The starting design was a helical minibinder of 84 residues, set against a largely helical surface of the RNA-binding protein KhpA from the Microgenomates group.

Target sequence: MKNLLEFILIHLVNFPDDVGVEETVGDREDVYTISVNAADIGRIIGKAGNTIQSIRSIAKVRAMKEHRLIRILVKEPEVSEQSLETSLE

Starting design: SKKEEEEFRLQLLKIRIYEFFNELMKMLREEDDDSFDFSEKDQRAFINLFKEVIRHIARRLGISEKSAEEFIKEFADYIEKELQ

Predicted starting complex, target first:
């Protein structure tokens, strides 16, 4: 799962060396936290969250085959969340 | 010529996109090649992801928006057939 997410992300971003995916194993679900360069956050989220939703859907195809519950989070930089956007979703 | 350069860059984009798709499908299929049950929602997710990847790489290669959108249409048809 981590490798799948990293592979997708490096094709979307300008700074692939800054791409990271952290896995946190839980009781019922595994949590994957995506980190990217701050300049790439908008690109991986996409307009109205469209891109990150697509990434989640594709990852869930694999999770369903493995009978796993997963959750995918994006580590957002404070600046892009705080300054200009009032609707994030 | 500039025309030849743009066609070369477009060819590179197409090669890169098909390689990305093939490797992605390989990761999703793994060793168990059960029948792919890709829902209509899954197909839309693939098309939407590849649309953004194509646009991103096209911008980096200096490919015109028109050429990128034409390839997006071509590739969307390919995905629909491949994921049936």
């Amino acid at each position: 799962m981590k490798n799948l997410l990293e592979f997708i992300l490096i094709h979307l971003v300008n700074f692939p060396d800054d791409v990271g995916v952290e896995e946190t194993v839980g009781d019922r679900e595994d949590v994957y936290t995506i980190s990217v360069n701050a300049a790439d956050i908008g690109r991986i989220i996409g307009k109205a969250g469209n891109t990150i939703q697509s990434i989640r859907s594709i990852a869930k195809v694999r999770a369903m085959k493995e009978h796993r519950l997963i959750r995918i989070l994006v580590k957002e930089p404070e600046v892009s969340e705080q300054s200009l956007e009032t609707s994030l979703e | 010529s500039k025309k030849e350069e743009e066609e070369f860059r477009l060819q590179l984009l197409k090669i890169r996109i098909y390689e990305f798709f093939n490797e992605l499908m390989k990761m999703l299929r793994e060793e168990d090649d059960d029948s792919f049950d890709f829902s209509e929602k899954d197909q839309r997710a693939f098309i939407n992801l590849f649309k953004e990847v194509i646009r991103h790489i096209a911008r980096r290669l200096g490919i015109s928006e028109k050429s990128a959108e034409e390839f997006i249409k071509e590739f969307a048809d390919y995905i629909e057939k491949e994921l049936q």

The binder's first helix laid Phe20, Glu23, Leu24, Met27 and Leu28 across target Leu4, Phe7, Ile8, His11 and Ile58. The following loop reached target Arg62 and Lys65, and the second helix ran from target Val61 past Ile58 to Leu12, Val13 and Asn14. All structures and effects of swaps described here were inferred by computation, not measured.

The first mutant was D42Q+L49I+E65K. Binder Asp42 had rested on target Val61 and Leu49 on target Ile8, Leu12 and Ile58, while binder Glu65 made no lasting contact. The predicted effect was binding neither stronger nor weaker, so the start remained the incumbent. Gln42 kept its predecessor's contact, and Ile49 stayed on target Ile58 while trading Ile8 and Leu12 for Ser54, suggesting some latitude in hydrophobic shape there.

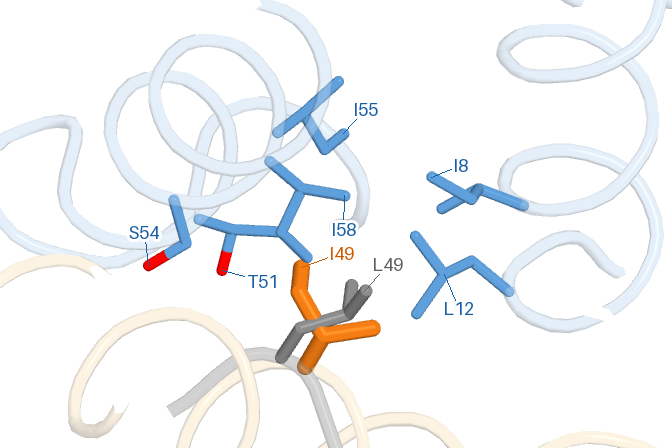
L49I near target Ile8, Leu12, Ser54 and Ile58, with the old side chain gray, the new one orange and target residues blue. These views use one predicted model apiece and draw its polar contacts as dashes; the description keeps to bonds found in a majority of the models.

R29G+H56V+K81R changed Arg29, whose backbone hydrogen-bonded to target Lys65; His56, which bonded to the backbone of target Leu12 and Val13; and Lys81, outside the interface. Where these swaps were made, predicted affinity was preserved, and the incumbent stayed. Gly29 retained the backbone bond, which needs no side chain. Val56 only grazed the target, so the histidine's bonds appeared dispensable.

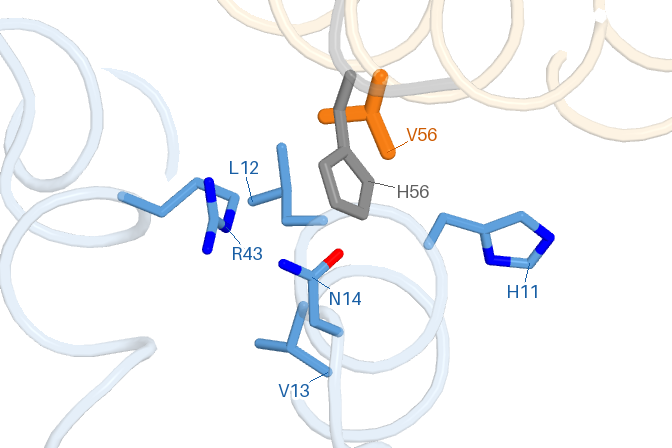
H56V beside target His11, Leu12, Val13, Asn14 and Arg43.

In D42G+V53L+R60D, Asp42 had touched target Val61, Val53 had sat against target His11 and Leu12, and Arg60 had brushed target Val13 and Asn14. Should these swaps be adopted, the model indicated, the target would be held far more weakly. Gly42 lost contact, Leu53 kept only target Leu12, and binder His56 lost its hydrogen bonds, although Asp60 formed a salt bridge with target Arg43. The longer leucine may have crowded a snug site.

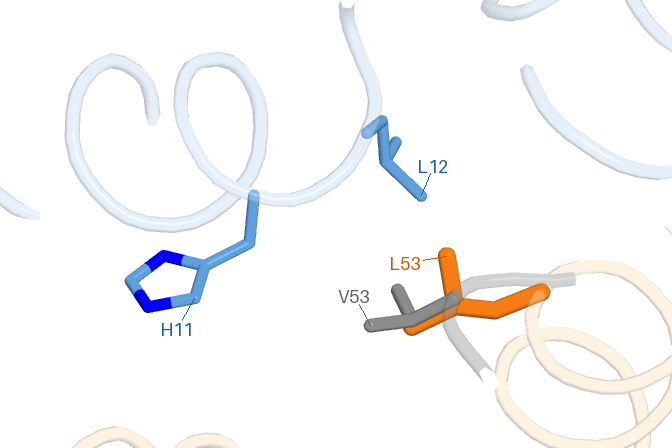
V53L facing target His11 and Leu12.

F20H+L24D+E52W replaced Phe20, which covered target Phe7, Ile8 and His11; Leu24, on target Ile8; and Glu52, which skimmed target Leu12 and Thr51. Binding was evaluated computationally, and the swaps hurt it badly. No reliable bound arrangement emerged. Polar and charged groups were plausibly poor partners for this greasy patch.

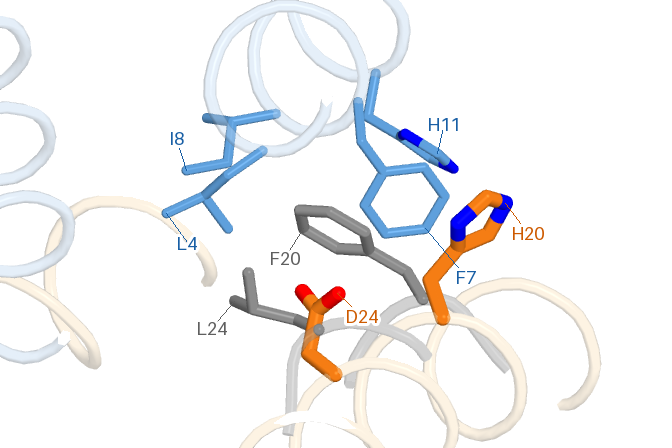
F20H+L24D laid onto the incumbent's pose, near target Leu4, Phe7, Ile8 and His11.

L24E+E30D+F38Y altered the same leucine, along with Glu30, salt-bridged to target Arg62 but near target Glu66, and Phe38, at the fringe of target Val61. The expected effect was much weaker binding. Again the model could not place the binder with confidence, perhaps because burying a carboxylate at position 24 costs it its water.

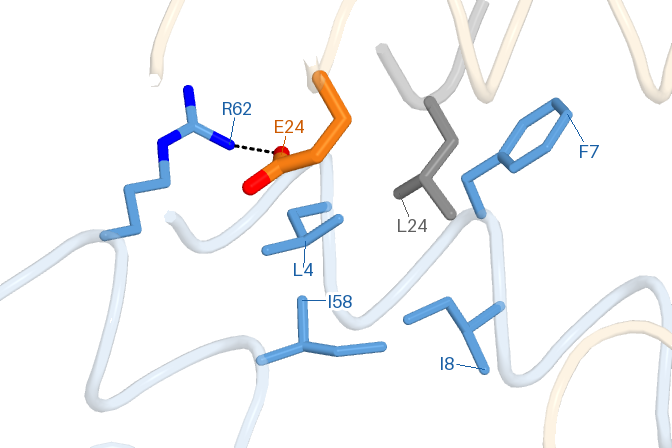
L24E among target Leu4, Phe7, Ile8, Ile58 and Arg62.

F20E+L24V+V53L changed three binder residues lining the stretch from target Phe7 to Leu12. Predicted affinity fell steeply. Glu20 hydrogen-bonded to target His11, but neither it nor Val24 packed on target Ile8. Leu53 kept the valine's partners, while binder Leu28 and Leu49 each lost hydrophobic contact. A polar bond seemed a poor trade for close packing.

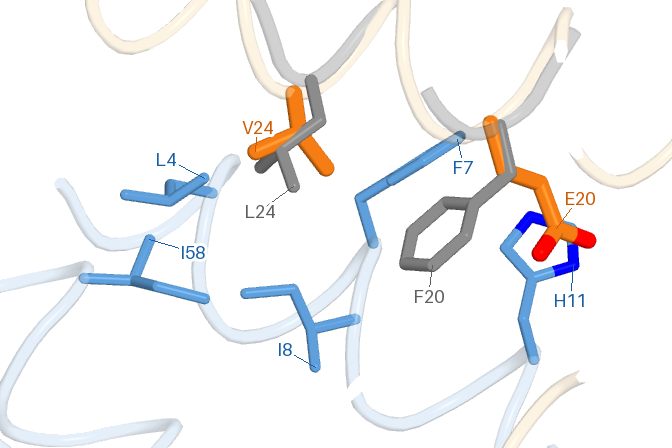
F20E+L24V opposite target Leu4, Phe7, Ile8, His11 and Ile58.

F20H+L24F+E30S revisited the pair over target Ile8 and the glutamate paired with target Arg62. With these swaps, the target was expected to be held far less tightly. His20 bonded to target His11 but left Ile8, and Ser30 could form no salt bridge. Phe24 spread onto target Leu4, Ile8 and Ile58 while binder Leu28 lost target Leu4, hinting that the ring displaced its neighbour.

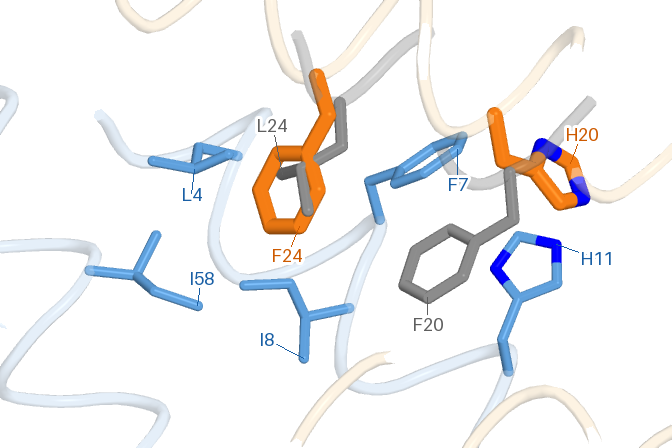
F20H+L24F next to target Leu4, Phe7, Ile8, His11 and Ile58.

K2P+D33G+I72R involved binder residues in the first helix, the loop and the third helix, none in steady contact with the target. Evaluated in the model, the swaps helped binding, and this mutant became the incumbent. The new residues made no steady contact either, though binder Asp32 now lay against target Lys65. Glycine may have let the loop settle differently, but the contacts did not establish a cause.

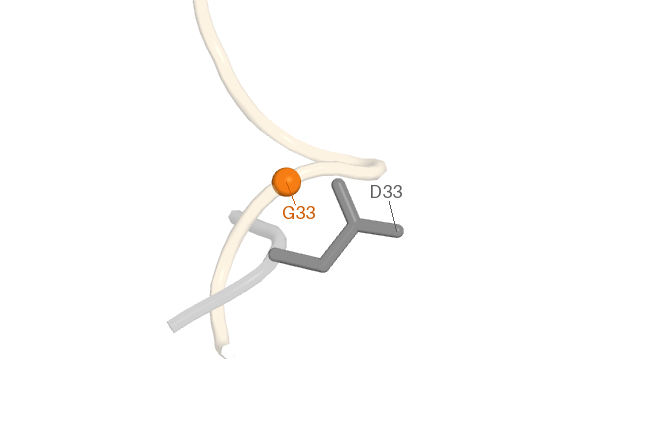
D33G, with no target residue close enough to be drawn.

E5N+F38L+D42Q changed Glu5, away from the interface, and Phe38 and Asp42, which respectively grazed and packed on target Val61. The computed effect on binding was negligible, and the swaps were dropped. Leu38 and Gln42 both met target Val61, which apparently accepted varied neighbours.

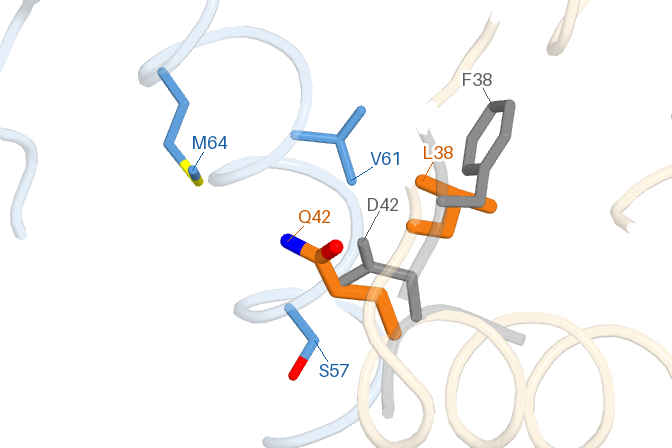
F38L+D42Q around target Ser57, Val61 and Met64.

In L24I+M27A+F46Y, Leu24 had contacted target Ile8, Met27 target Leu4 and Phe7, and Phe46 target Ile58. Where this set was introduced, computed affinity dropped sharply. Ile24 and Tyr46 retained those partners, but Ala27 was too short to cover its pair. That lost coverage was one plausible cause, and altered shape at position 24 another.

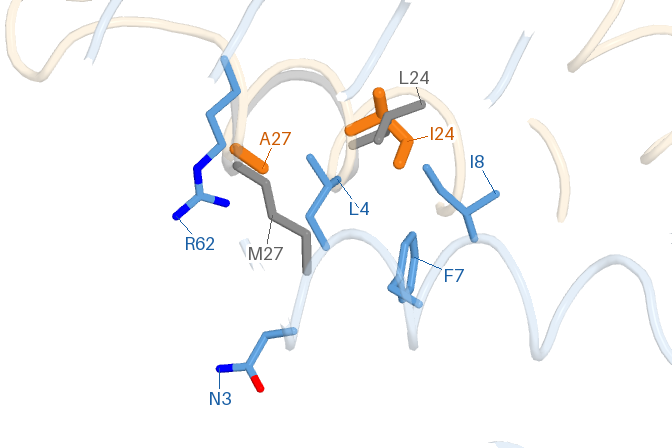
L24I+M27A by target Asn3, Leu4, Phe7, Ile8 and Arg62.

F36L+D42N+F46A replaced Phe36, now lying on target Val61 and Lys65, together with Asp42 on target Val61 and Phe46 on target Ile58. Should the swaps be kept, the predicted hold on the target would be weaker. Asn42 stayed in contact, but Leu36 and Ala46 scarcely reached the target. Removing both rings probably left hydrophobic surface uncovered.

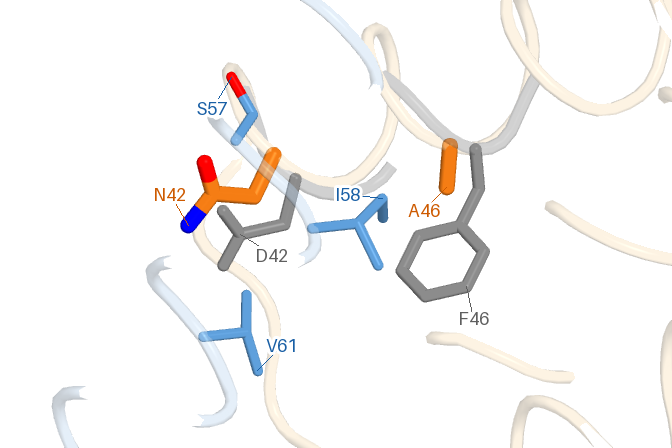
D42N+F46A near target Ser57, Ile58 and Val61.

E30D+E31K+V53M changed two loop glutamates, neither steadily engaged in the incumbent, and the valine against target His11 and Leu12. On evaluation, the swaps hurt modelled binding severely. Asp30 gained a salt bridge to target Lys65 and Met53 kept the valine's partners, but binder His56 stopped packing on target Val13. Like leucine, methionine may have been too long for position 53.

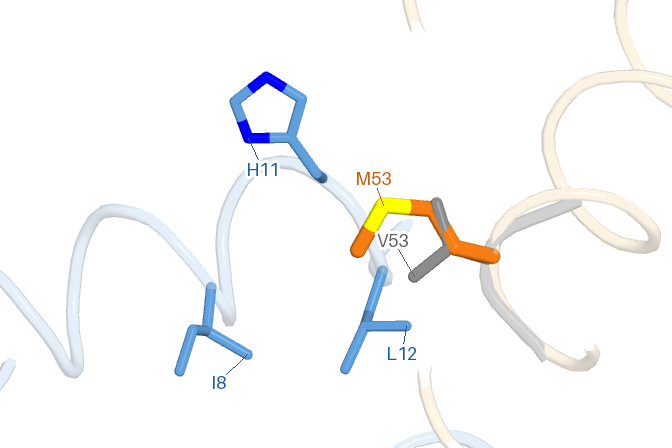
V53M alongside target Ile8, His11 and Leu12.

E30I+D42Q+R60K took the unengaged Glu30, Asp42 on target Val61, and Arg60 at the edge of target Val13 and Asn14. The predicted effect was stronger binding, making this the new incumbent. Ile30 only brushed target Val61, and the other two kept their predecessors' contacts. However, binder Leu28 packed on target Ile58, and binder Arg29 formed a salt bridge with target Glu66 despite nearing target Arg62. D42Q had appeared in two neutral mutants, so a rearranged loop was a plausible but unproven explanation.

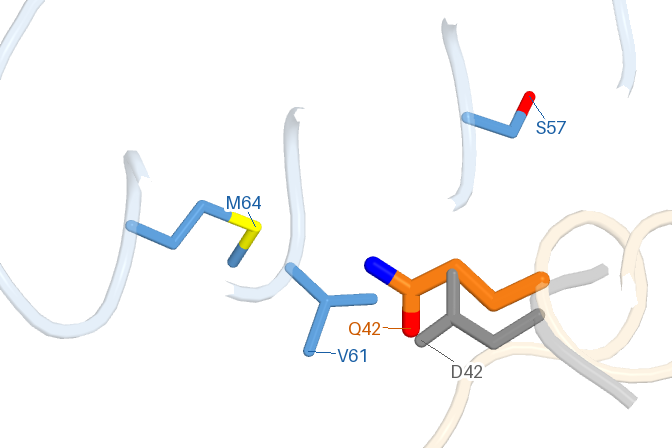
D42Q beside target Ser57, Val61 and Met64.

In M27I+F38Y+V53M, Met27 had packed on target Leu4 and Phe7 and bonded through its backbone to target Arg62; Phe38 had lain on target Val61, and Val53 on target His11 and Leu12. Predicted affinity slid a long way. The packing partners all survived and the backbone bond was lost, so the contacts explained little, though a longer residue at 53 was again present.

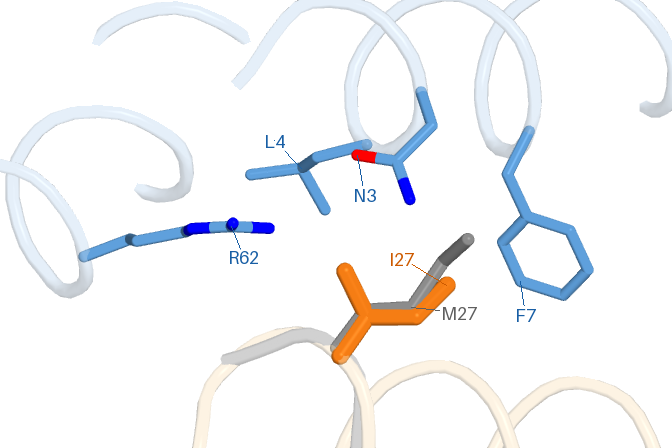
M27I facing target Asn3, Leu4, Phe7 and Arg62.

F38M+Q42R+F46W changed Phe38 and Gln42, both on target Val61, and Phe46, on target Ile58. If adopted, the swaps were expected to loosen the hold on the target. Arg42 and Trp46 kept the old contacts, but Met38 and binder Phe36 both left target Val61. The larger side chains may have disturbed the aromatic cluster there.

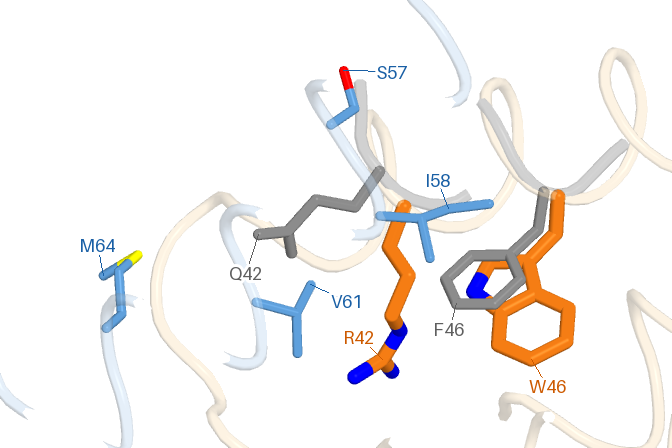
Q42R+F46W near target Ser57, Ile58, Val61 and Met64.

M27R+L28K+F38M replaced Met27, on target Leu4 and Phe7; Leu28, on target Leu4 and Ile58; and Phe38, on target Val61. In the computed evaluation, the swaps hurt binding greatly. Arg27 kept only target Phe7, Lys28 bonded to the backbone of target Ile58 and Lys60, and Met38 lost contact. Binder Arg29 lost its bonds to target Lys65 and Glu66. New polar contacts, including a salt bridge from binder Asp37 to target Arg62, apparently could not replace the hydrophobic packing.

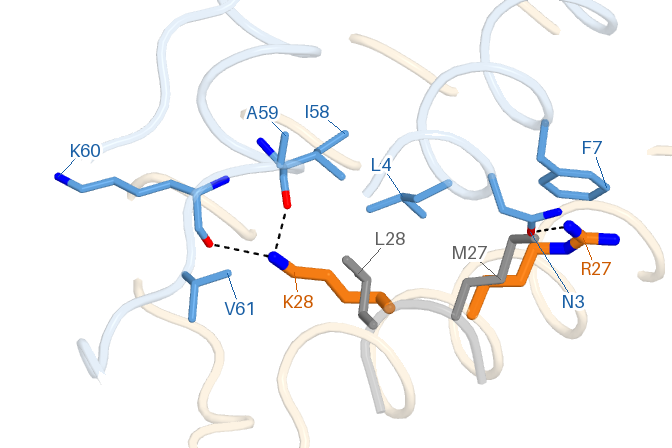
M27R+L28K among target Leu4, Phe7, Ile58, Lys60 and Val61.

The best design overall carried K2P+D33G+I72R and E30I+D42Q+R60K. It had a confidently modelled interface and was predicted to bind better than the start.

Final design: SPKEEEEFRLQLLKIRIYEFFNELMKMLRIEDGDSFDFSEKQQRAFINLFKEVIRHIARKLGISEKSAEEFRKEFADYIEKELQ

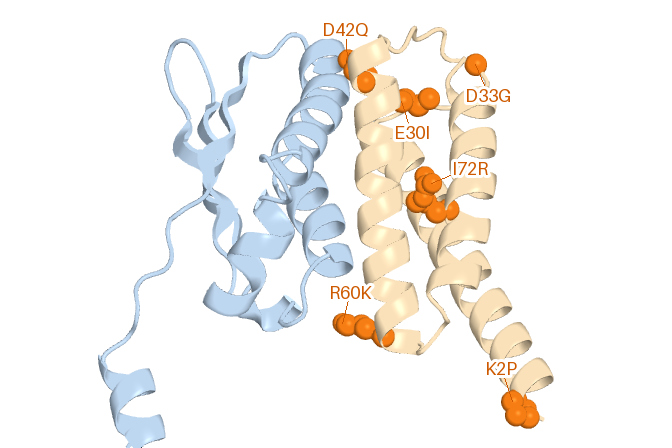
The final complex, with the target pale blue, the binder pale orange and side chains that differ from the start as orange spheres.

The predictions favored a close hydrophobic fit over target Leu4, Phe7, Ile8, His11, Leu12 and Ile58. On the binder, that meant aromatic Phe20 and Phe46, aliphatic Leu24 and Leu28, flexible Met27 and compact Val53. Every mutant touching these positions fared worse, although swaps always came in groups and individual blame remained uncertain. Phe36 and Phe38 covered target Val61, with leucine tolerated at 38. Position 49 accepted isoleucine, 56 valine, and 42 aspartate or glutamine. The gains came from changes at the rim or away from the interface, including neutral residues in place of acids at loop positions 30 and 33. The predictions disfavored charges in the hydrophobic patch, cutting its large side chains down to alanine, lengthening residue 53, and trading packing for an extra hydrogen bond or salt bridge.